The target is DNA-directed RNA polymerases I, II, and III subunit rpabc3, from Dictyostelium discoideum.

Target sequence: MTSILFEDTFEVKEIDPDGKKFDRVSRFVCYSENYEMDLQIDIATHIYPLGHERFKMVLASSLNLDGSSDNSGSYDTNKPSLADKYDYVMYGKIFKYQKENSSSKVSVFASFGGLLVLLQGDPRYLPGIELDARIYLLIKKA

Starting nanobody, numbered sequentially along the chain: QVQLVESGGALVQPGGSLRLSCAASGFIISSSNLRWYRQAPGKEREWVAGIYSSGGGTSYEDSVKGRFTISRDDARNTVYLQMNSLKPEDTAVYYCAKIEMVPGYIGKYYWGQGTQVTVSS

Co-folded model of the target and the binder:
């Protein structure tokens, strides 16, 4: 499977640390188990309830199981896909990639229909993550 | 409110057959994509079969092709999984699921509570 750009298991550390701004969305502050990533992620919690628990997150360039490209932007549920293994799927775009001046870490910003994701960590574990890339974000509980 | 209720799980011997049912309410199955999944103890949930709306047909995981058949009865709003030539490896809780697209970018899954299938001598 060559379409997976990043995967790790995250633990939720805080929920809505700056207060809840929207009834249907919460912001989760998380830390990864394997690659020491910091994650802030907006999740549509009225669709996918999530608490202080662990979840597996995958970033993928395609949902196709045969590894072929899928840059169409359509989430197609009429055939078998990578999404079959997960509970929550978003499609979006990386809109900012920023190197931190005081460390070797990068900050990757993505938007999924207005839901924001910030992933920070060592770029050696983020090969294939590029500015303006279209990506799928997939979650299941661990 | 969307609801899926599985039934038909049982203890059977290797080589036996079972038919699982998934009764749906809150939506019309003929215009929906429905799937069967299974989860063995200590393993991740895995996709088994799908039945797709509007002539999209059916699809099967390789290890069940030729042994399992997914079908639906629109009049009863029910999806079935006919399981033949059952093997001990088919032992799992079987789940029915519906996928709904939510405004163009989020896939929402609705899950049933599952039905236990046990294949052992």

All structures here are computed rather than measured, so every effect on binding is a prediction.

## Trial 1: CDR1 and CDR3

What does N33M/R35Y/V102L/I106T do to the starting nanobody?

It is predicted to be harmful, so the start remains the working design. Originally, binder N33 hydrogen-bonds to target T77 and N78, R35 forms a salt bridge with target D84, and V102 and I106 rest against target I47 and Y88, respectively. The variant cannot be placed reliably. Losing the charge pair may matter, but no swap is isolated.

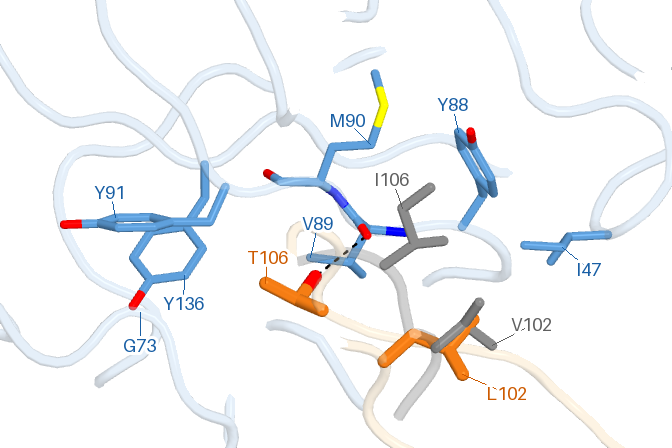
I106T/V102L near target I47 and Y88, with old side chains gray, new ones orange and target residues blue. Each close-up shows one of several predicted models, with close polar atoms joined by dashes; the description keeps to bonds found in a majority of the models.

## Trial 2: Positions 102 and 108

How does V102Y/K108R fare?

The pair is expected to help and enters the working design. Binder Y102 touches target I47, as valine did. R108 keeps lysine's contact with target I47, adds a hydrogen bond to its backbone and reaches target Y48. Arginine's broad, donor-rich tip plausibly suits this loop, though either swap could contribute.

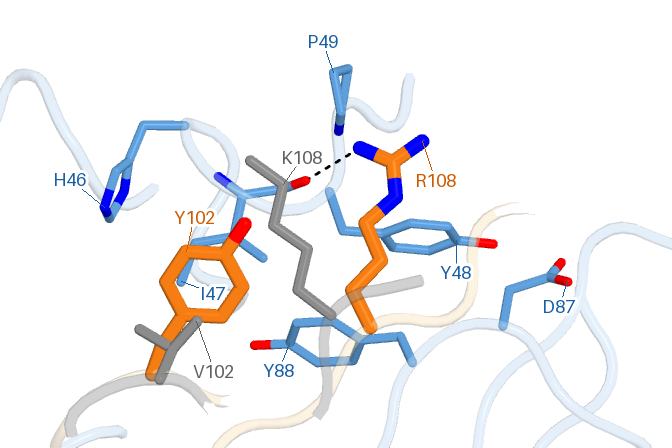
V102Y/K108R beside target I47, Y48 and P49.

## Trial 3: Four loop positions

What follows from N33I/P103G/Y105M/G107V?

These swaps are predicted to be beneficial, and all are kept. Binder position 33 trades a hydrogen bond with target D76 for packing against T77. V107 adds side-chain contact with target Y75, which glycine could not supply, while positions 105 and 107 retain their backbone bonds to target Y91 and V89. Position 103 has no consistent contact either way. Added nonpolar packing may explain the shared gain.

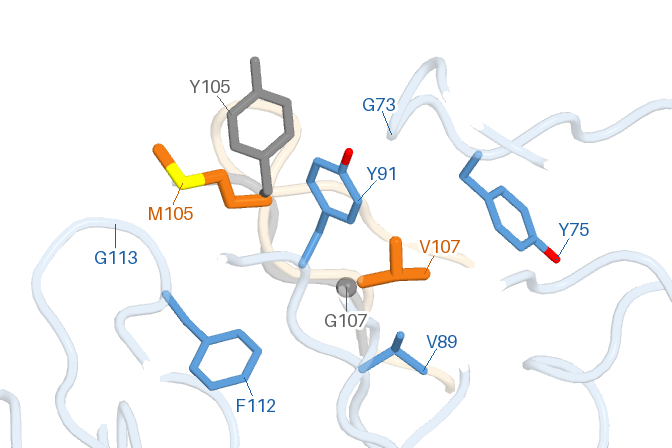
Y105M/G107V among target Y75, V89, Y91 and G113.

## Trial 4: CDR2 and CDR3

What happens with Y52E/M105V/R108K/Y109N?

The set is expected to hurt badly and is dropped. Binder E52 loses tyrosine's contacts with target N78, K108 lacks the bond to target I47, and N109 gives up ring packing on target Y75, A83, D84 and D87. V105 keeps the backbone bond to target Y91. Which change matters most is unresolved.

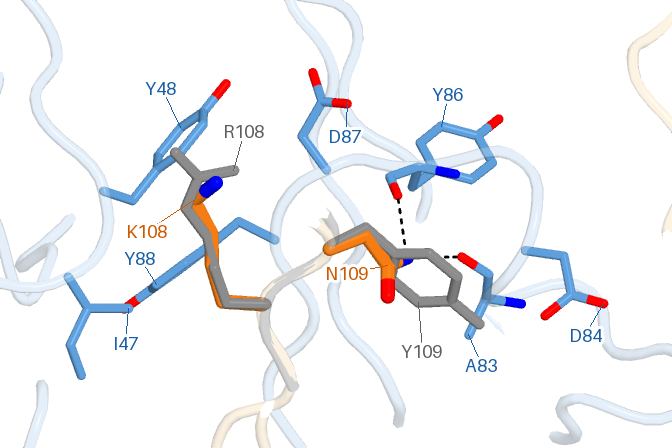
R108K/Y109N with target I47, Y48, D84 and D87.

## Trial 5: Two phenylalanines

How does R108F/Y109F compare with the working design?

It is predicted to be strongly deleterious and is set aside. No dependable complex emerges. Phenylalanine cannot reproduce the side-chain hydrogen bonds from binder R108 to target I47, or from Y109 to target Y75 and D84, which may explain the result.

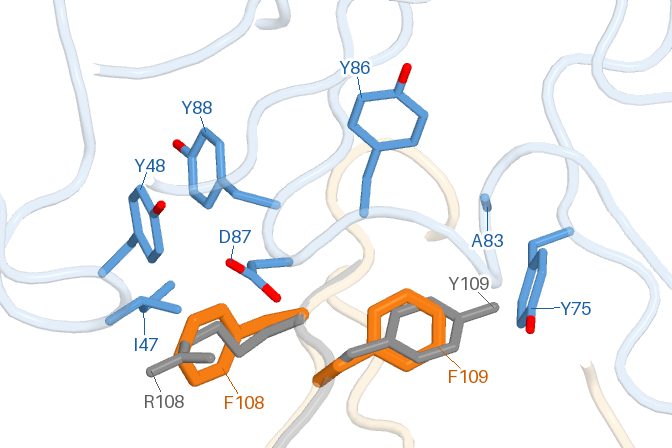
R108F/Y109F near target I47, Y48, Y75 and D87.

## Trial 6: Methionine at 107

What does V107M change?

The swap is predicted to be neutral, and valine stays. Both side chains lie against target Y75, and the backbone bond to target V89 persists. The site appears to have room for a longer nonpolar group.

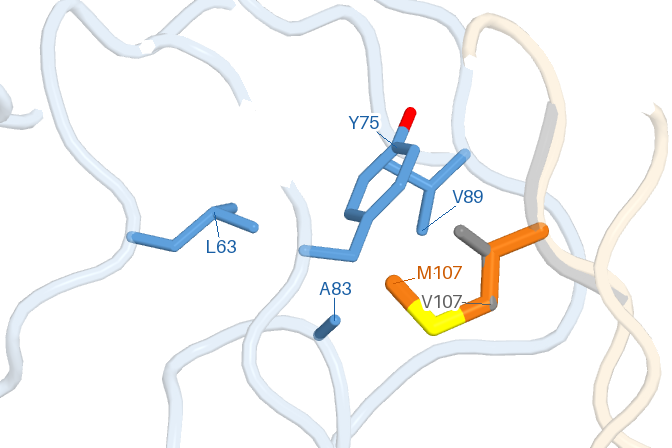
V107M beside target Y75, A83 and V89.

## Trial 7: Positions 35 and 108

What is the effect of R35I/R108F?

The pair is expected to hurt greatly, so both arginines stay. Binder R35 pairs with target D84 and hydrogen-bonds to target Y75 and T77, while R108 bonds to target I47. The variant's placement is uncertain, but neither replacement offers charge or side-chain donors, a likely cost.

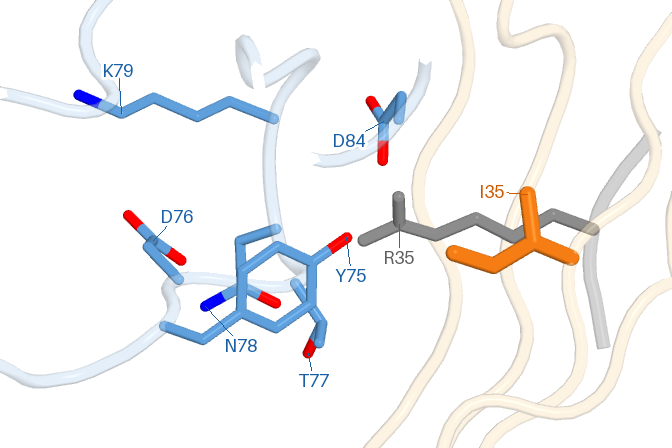
R35I among target Y75, T77 and D84.

## Trial 8: Isoleucine and tryptophan

Where does Y102I/R108W lead?

It is predicted to be very harmful and is discarded. Both original binder residues contact target I47, and the variant has no trustworthy docked position. Tryptophan has a hydrogen-bond donor, but its rigid ring may not reach the backbone as arginine does. Y102I could also contribute.

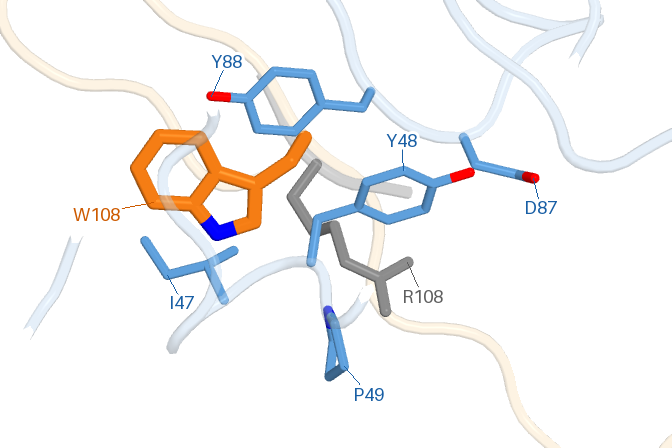
R108W near target I47, Y48 and Y88.

## Trial 9: Positions 35 and 109

What about R35W/Y109H?

This pair is predicted to be strongly deleterious, leaving the working design unchanged. Binder R35 and Y109 both engage target D84. The new contacts cannot be read with confidence, but changing two partners of that carboxylate, including its salt bridge, is a plausible cause.

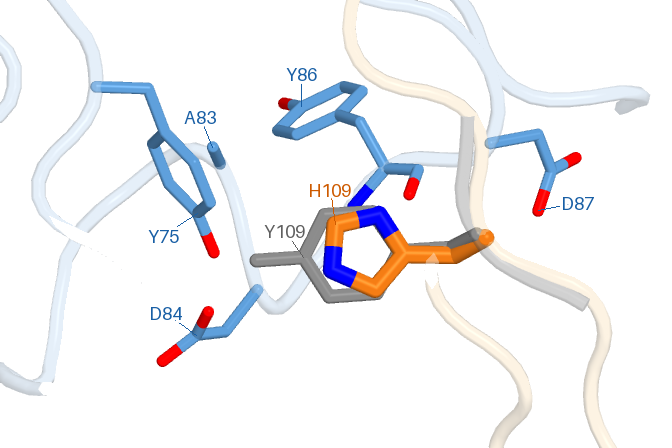
Y109H with target Y75, D84 and D87.

## Trial 10: Leucine at 107

Does V107L make a difference?

It is expected to help slightly and is carried forward. Leucine preserves the packing on target Y75 and the backbone bond to V89. Nearby, the binder's M105 backbone gains a hydrogen bond to target Y75 while binder R35 loses one. These mixed shifts do not clearly explain the small gain.

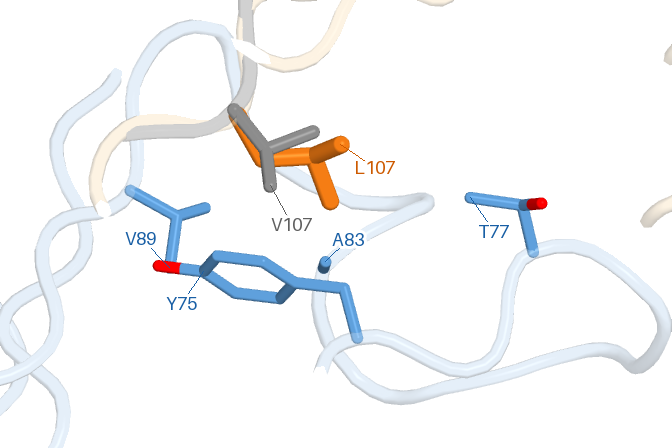
V107L among target Y75, T77 and V89.

## Trial 11: Isoleucine at 107

How does L107I fare?

It is predicted to be harmless but no improvement, so leucine remains. Isoleucine keeps the same contacts and adds packing on target V89. An extra contact need not strengthen predicted binding.

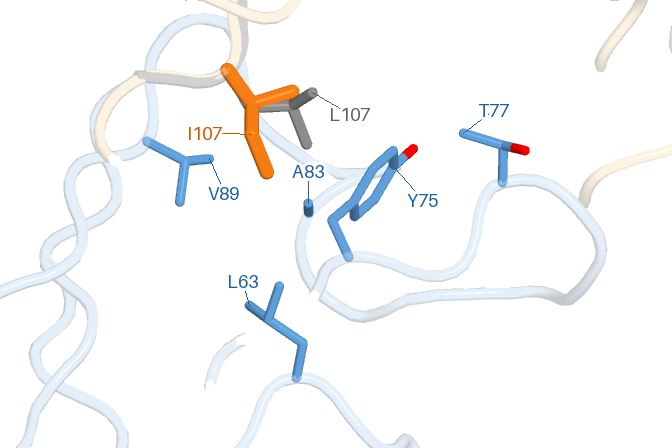
L107I beside target Y75, A83 and V89.

## Trial 12: Glycine at 101

What comes of M101G?

The swap is predicted to be harmful, with some doubt, and is not kept. Binder M101 leans on target Y75, whereas glycine makes no lasting contact. Removing the side chain probably sacrifices nonpolar packing and may loosen the loop.

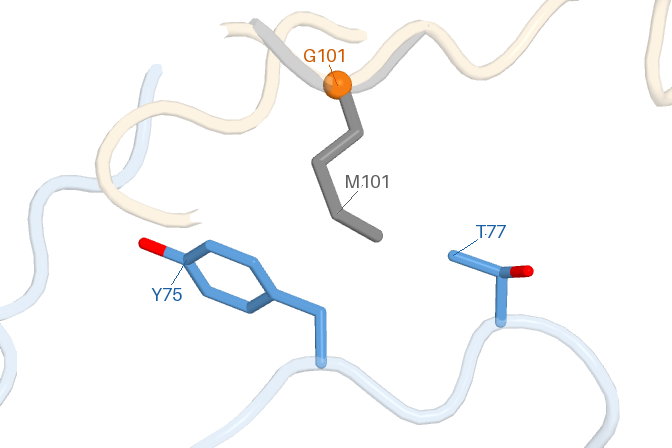
M101G near target Y75 and T77.

## Trial 13: Tyrosine at 108

What does R108Y do?

This single swap is expected to hurt severely, so arginine stays. Tyrosine still touches target I47 and Y48 and also reaches D87 and Y88, but the hydrogen bond to the I47 backbone disappears. That bond, or arginine's charge, seems to be worth more than wider aromatic contact.

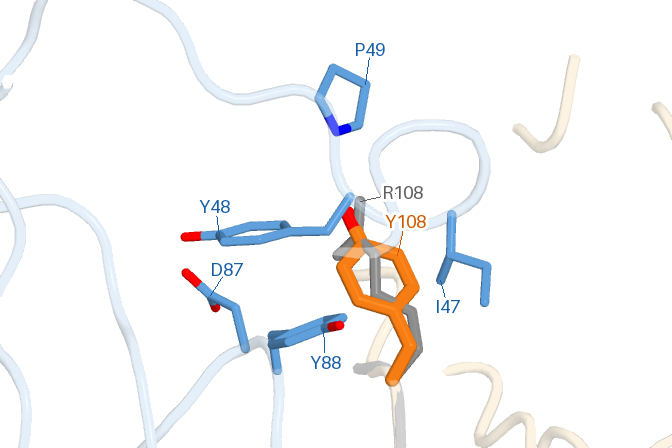
R108Y among target I47, Y48, D87 and Y88.

## Trial 14: Four swaps across two loops

How does Y52E/M101V/G104N/Y109N turn out?

The combination is predicted to be neutral and is not adopted. Binder E52 and N104 only graze the target, and V101 maintains contact with target Y75. N109 exchanges ring packing for hydrogen bonds to the backbones of target A83 and Y86. Binder R35 also loses its salt bridge. Gains and losses may be cancelling.

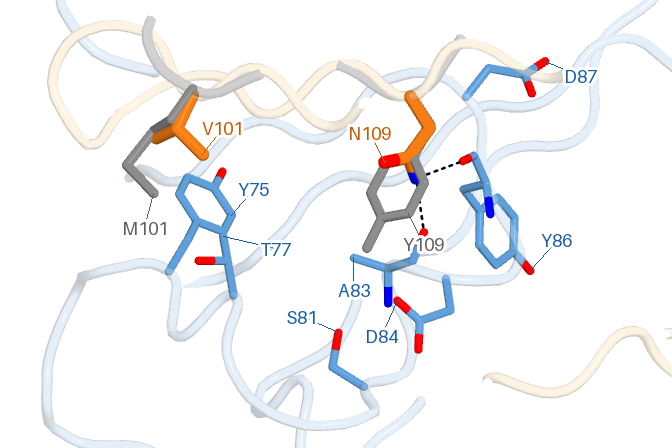
M101V/Y109N with target Y75, A83 and Y86.

## Trial 15: Valine at 101

What does M101V do alone?

It is predicted to be helpful and joins the working design. Valine packs against target Y75, as methionine did, while binder L107 gains packing with target V89 and binder E44 with target K85. A compact, branched side chain may seat the loop better while keeping the contact glycine lacked.

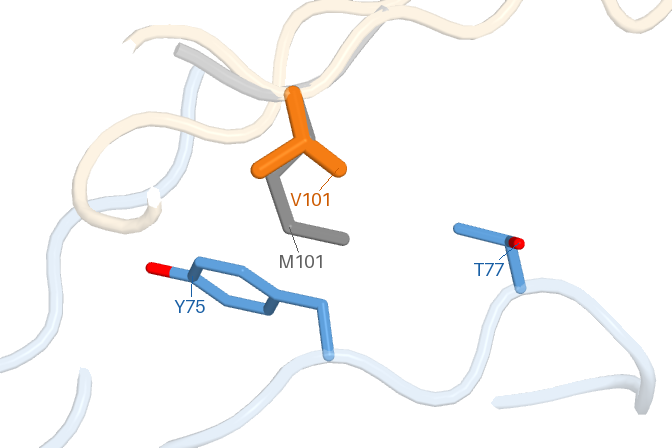
M101V beside target Y75 and T77.

## Trial 16: Positions 52 and 109

What results from Y52D/Y109N?

The pair is predicted to be neutral, and both tyrosines stay. Binder D52 only brushes target N78, where tyrosine packed. N109 again bonds to the backbones of target A83 and Y86 and preserves the main-chain bond with D87, perhaps offsetting the lost ring. This suggests that M105V or R108K drove trial 4's penalty, although the surrounding sequence differed.

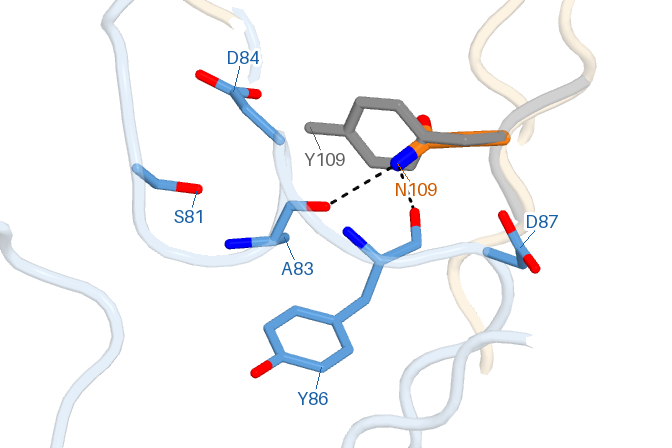
Y109N near target A83, Y86 and D87.

## The resulting design

The overall best is the design from trial 15, carrying N33I/M101V/V102Y/P103G/Y105M/G107L/K108R. It is predicted to bind far better than the start, with a confidently modelled interface.

Final sequence: QVQLVESGGALVQPGGSLRLSCAASGFIISSSILRWYRQAPGKEREWVAGIYSSGGGTSYEDSVKGRFTISRDDARNTVYLQMNSLKPEDTAVYYCAKIEVYGGMILRYYWGQGTQVTVSS

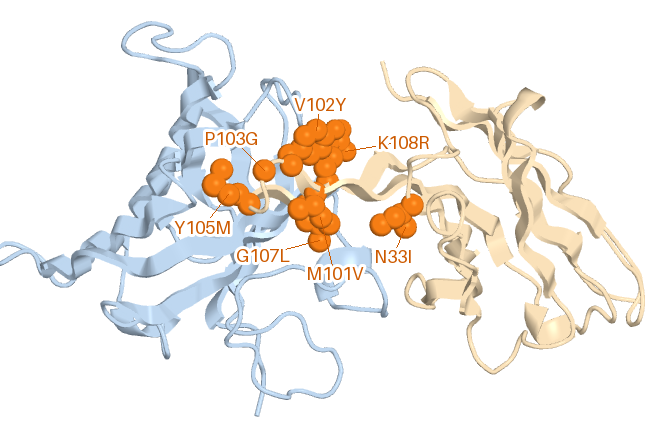
The final complex, with the target pale blue, the binder pale orange and side chains that differ from the start as orange spheres.

## What this target wants

The predictions favor a CDR3 whose backbone pairs with target V89 and D87 through binder positions 107 and 109. Against target Y75 they favor nonpolar side chains: valine at 101, and leucine or isoleucine at 107. The clearest preference is arginine at 108, bonding to the backbone of target I47 while binder Y102 and I106 pack on that same residue.

Target D84 is met by binder R35, Y37 and Y109. Keeping R35 looks prudent, though it was only replaced alongside other swaps. Positions 52 and 109 seem more flexible, together accepting aspartate and asparagine. Binder I33 and M105 pack on target T77 and G113, but their individual value is untested. The predictions argue against aromatic residues at 108 and, less firmly, uncharged replacements at 35 and glycine at 101.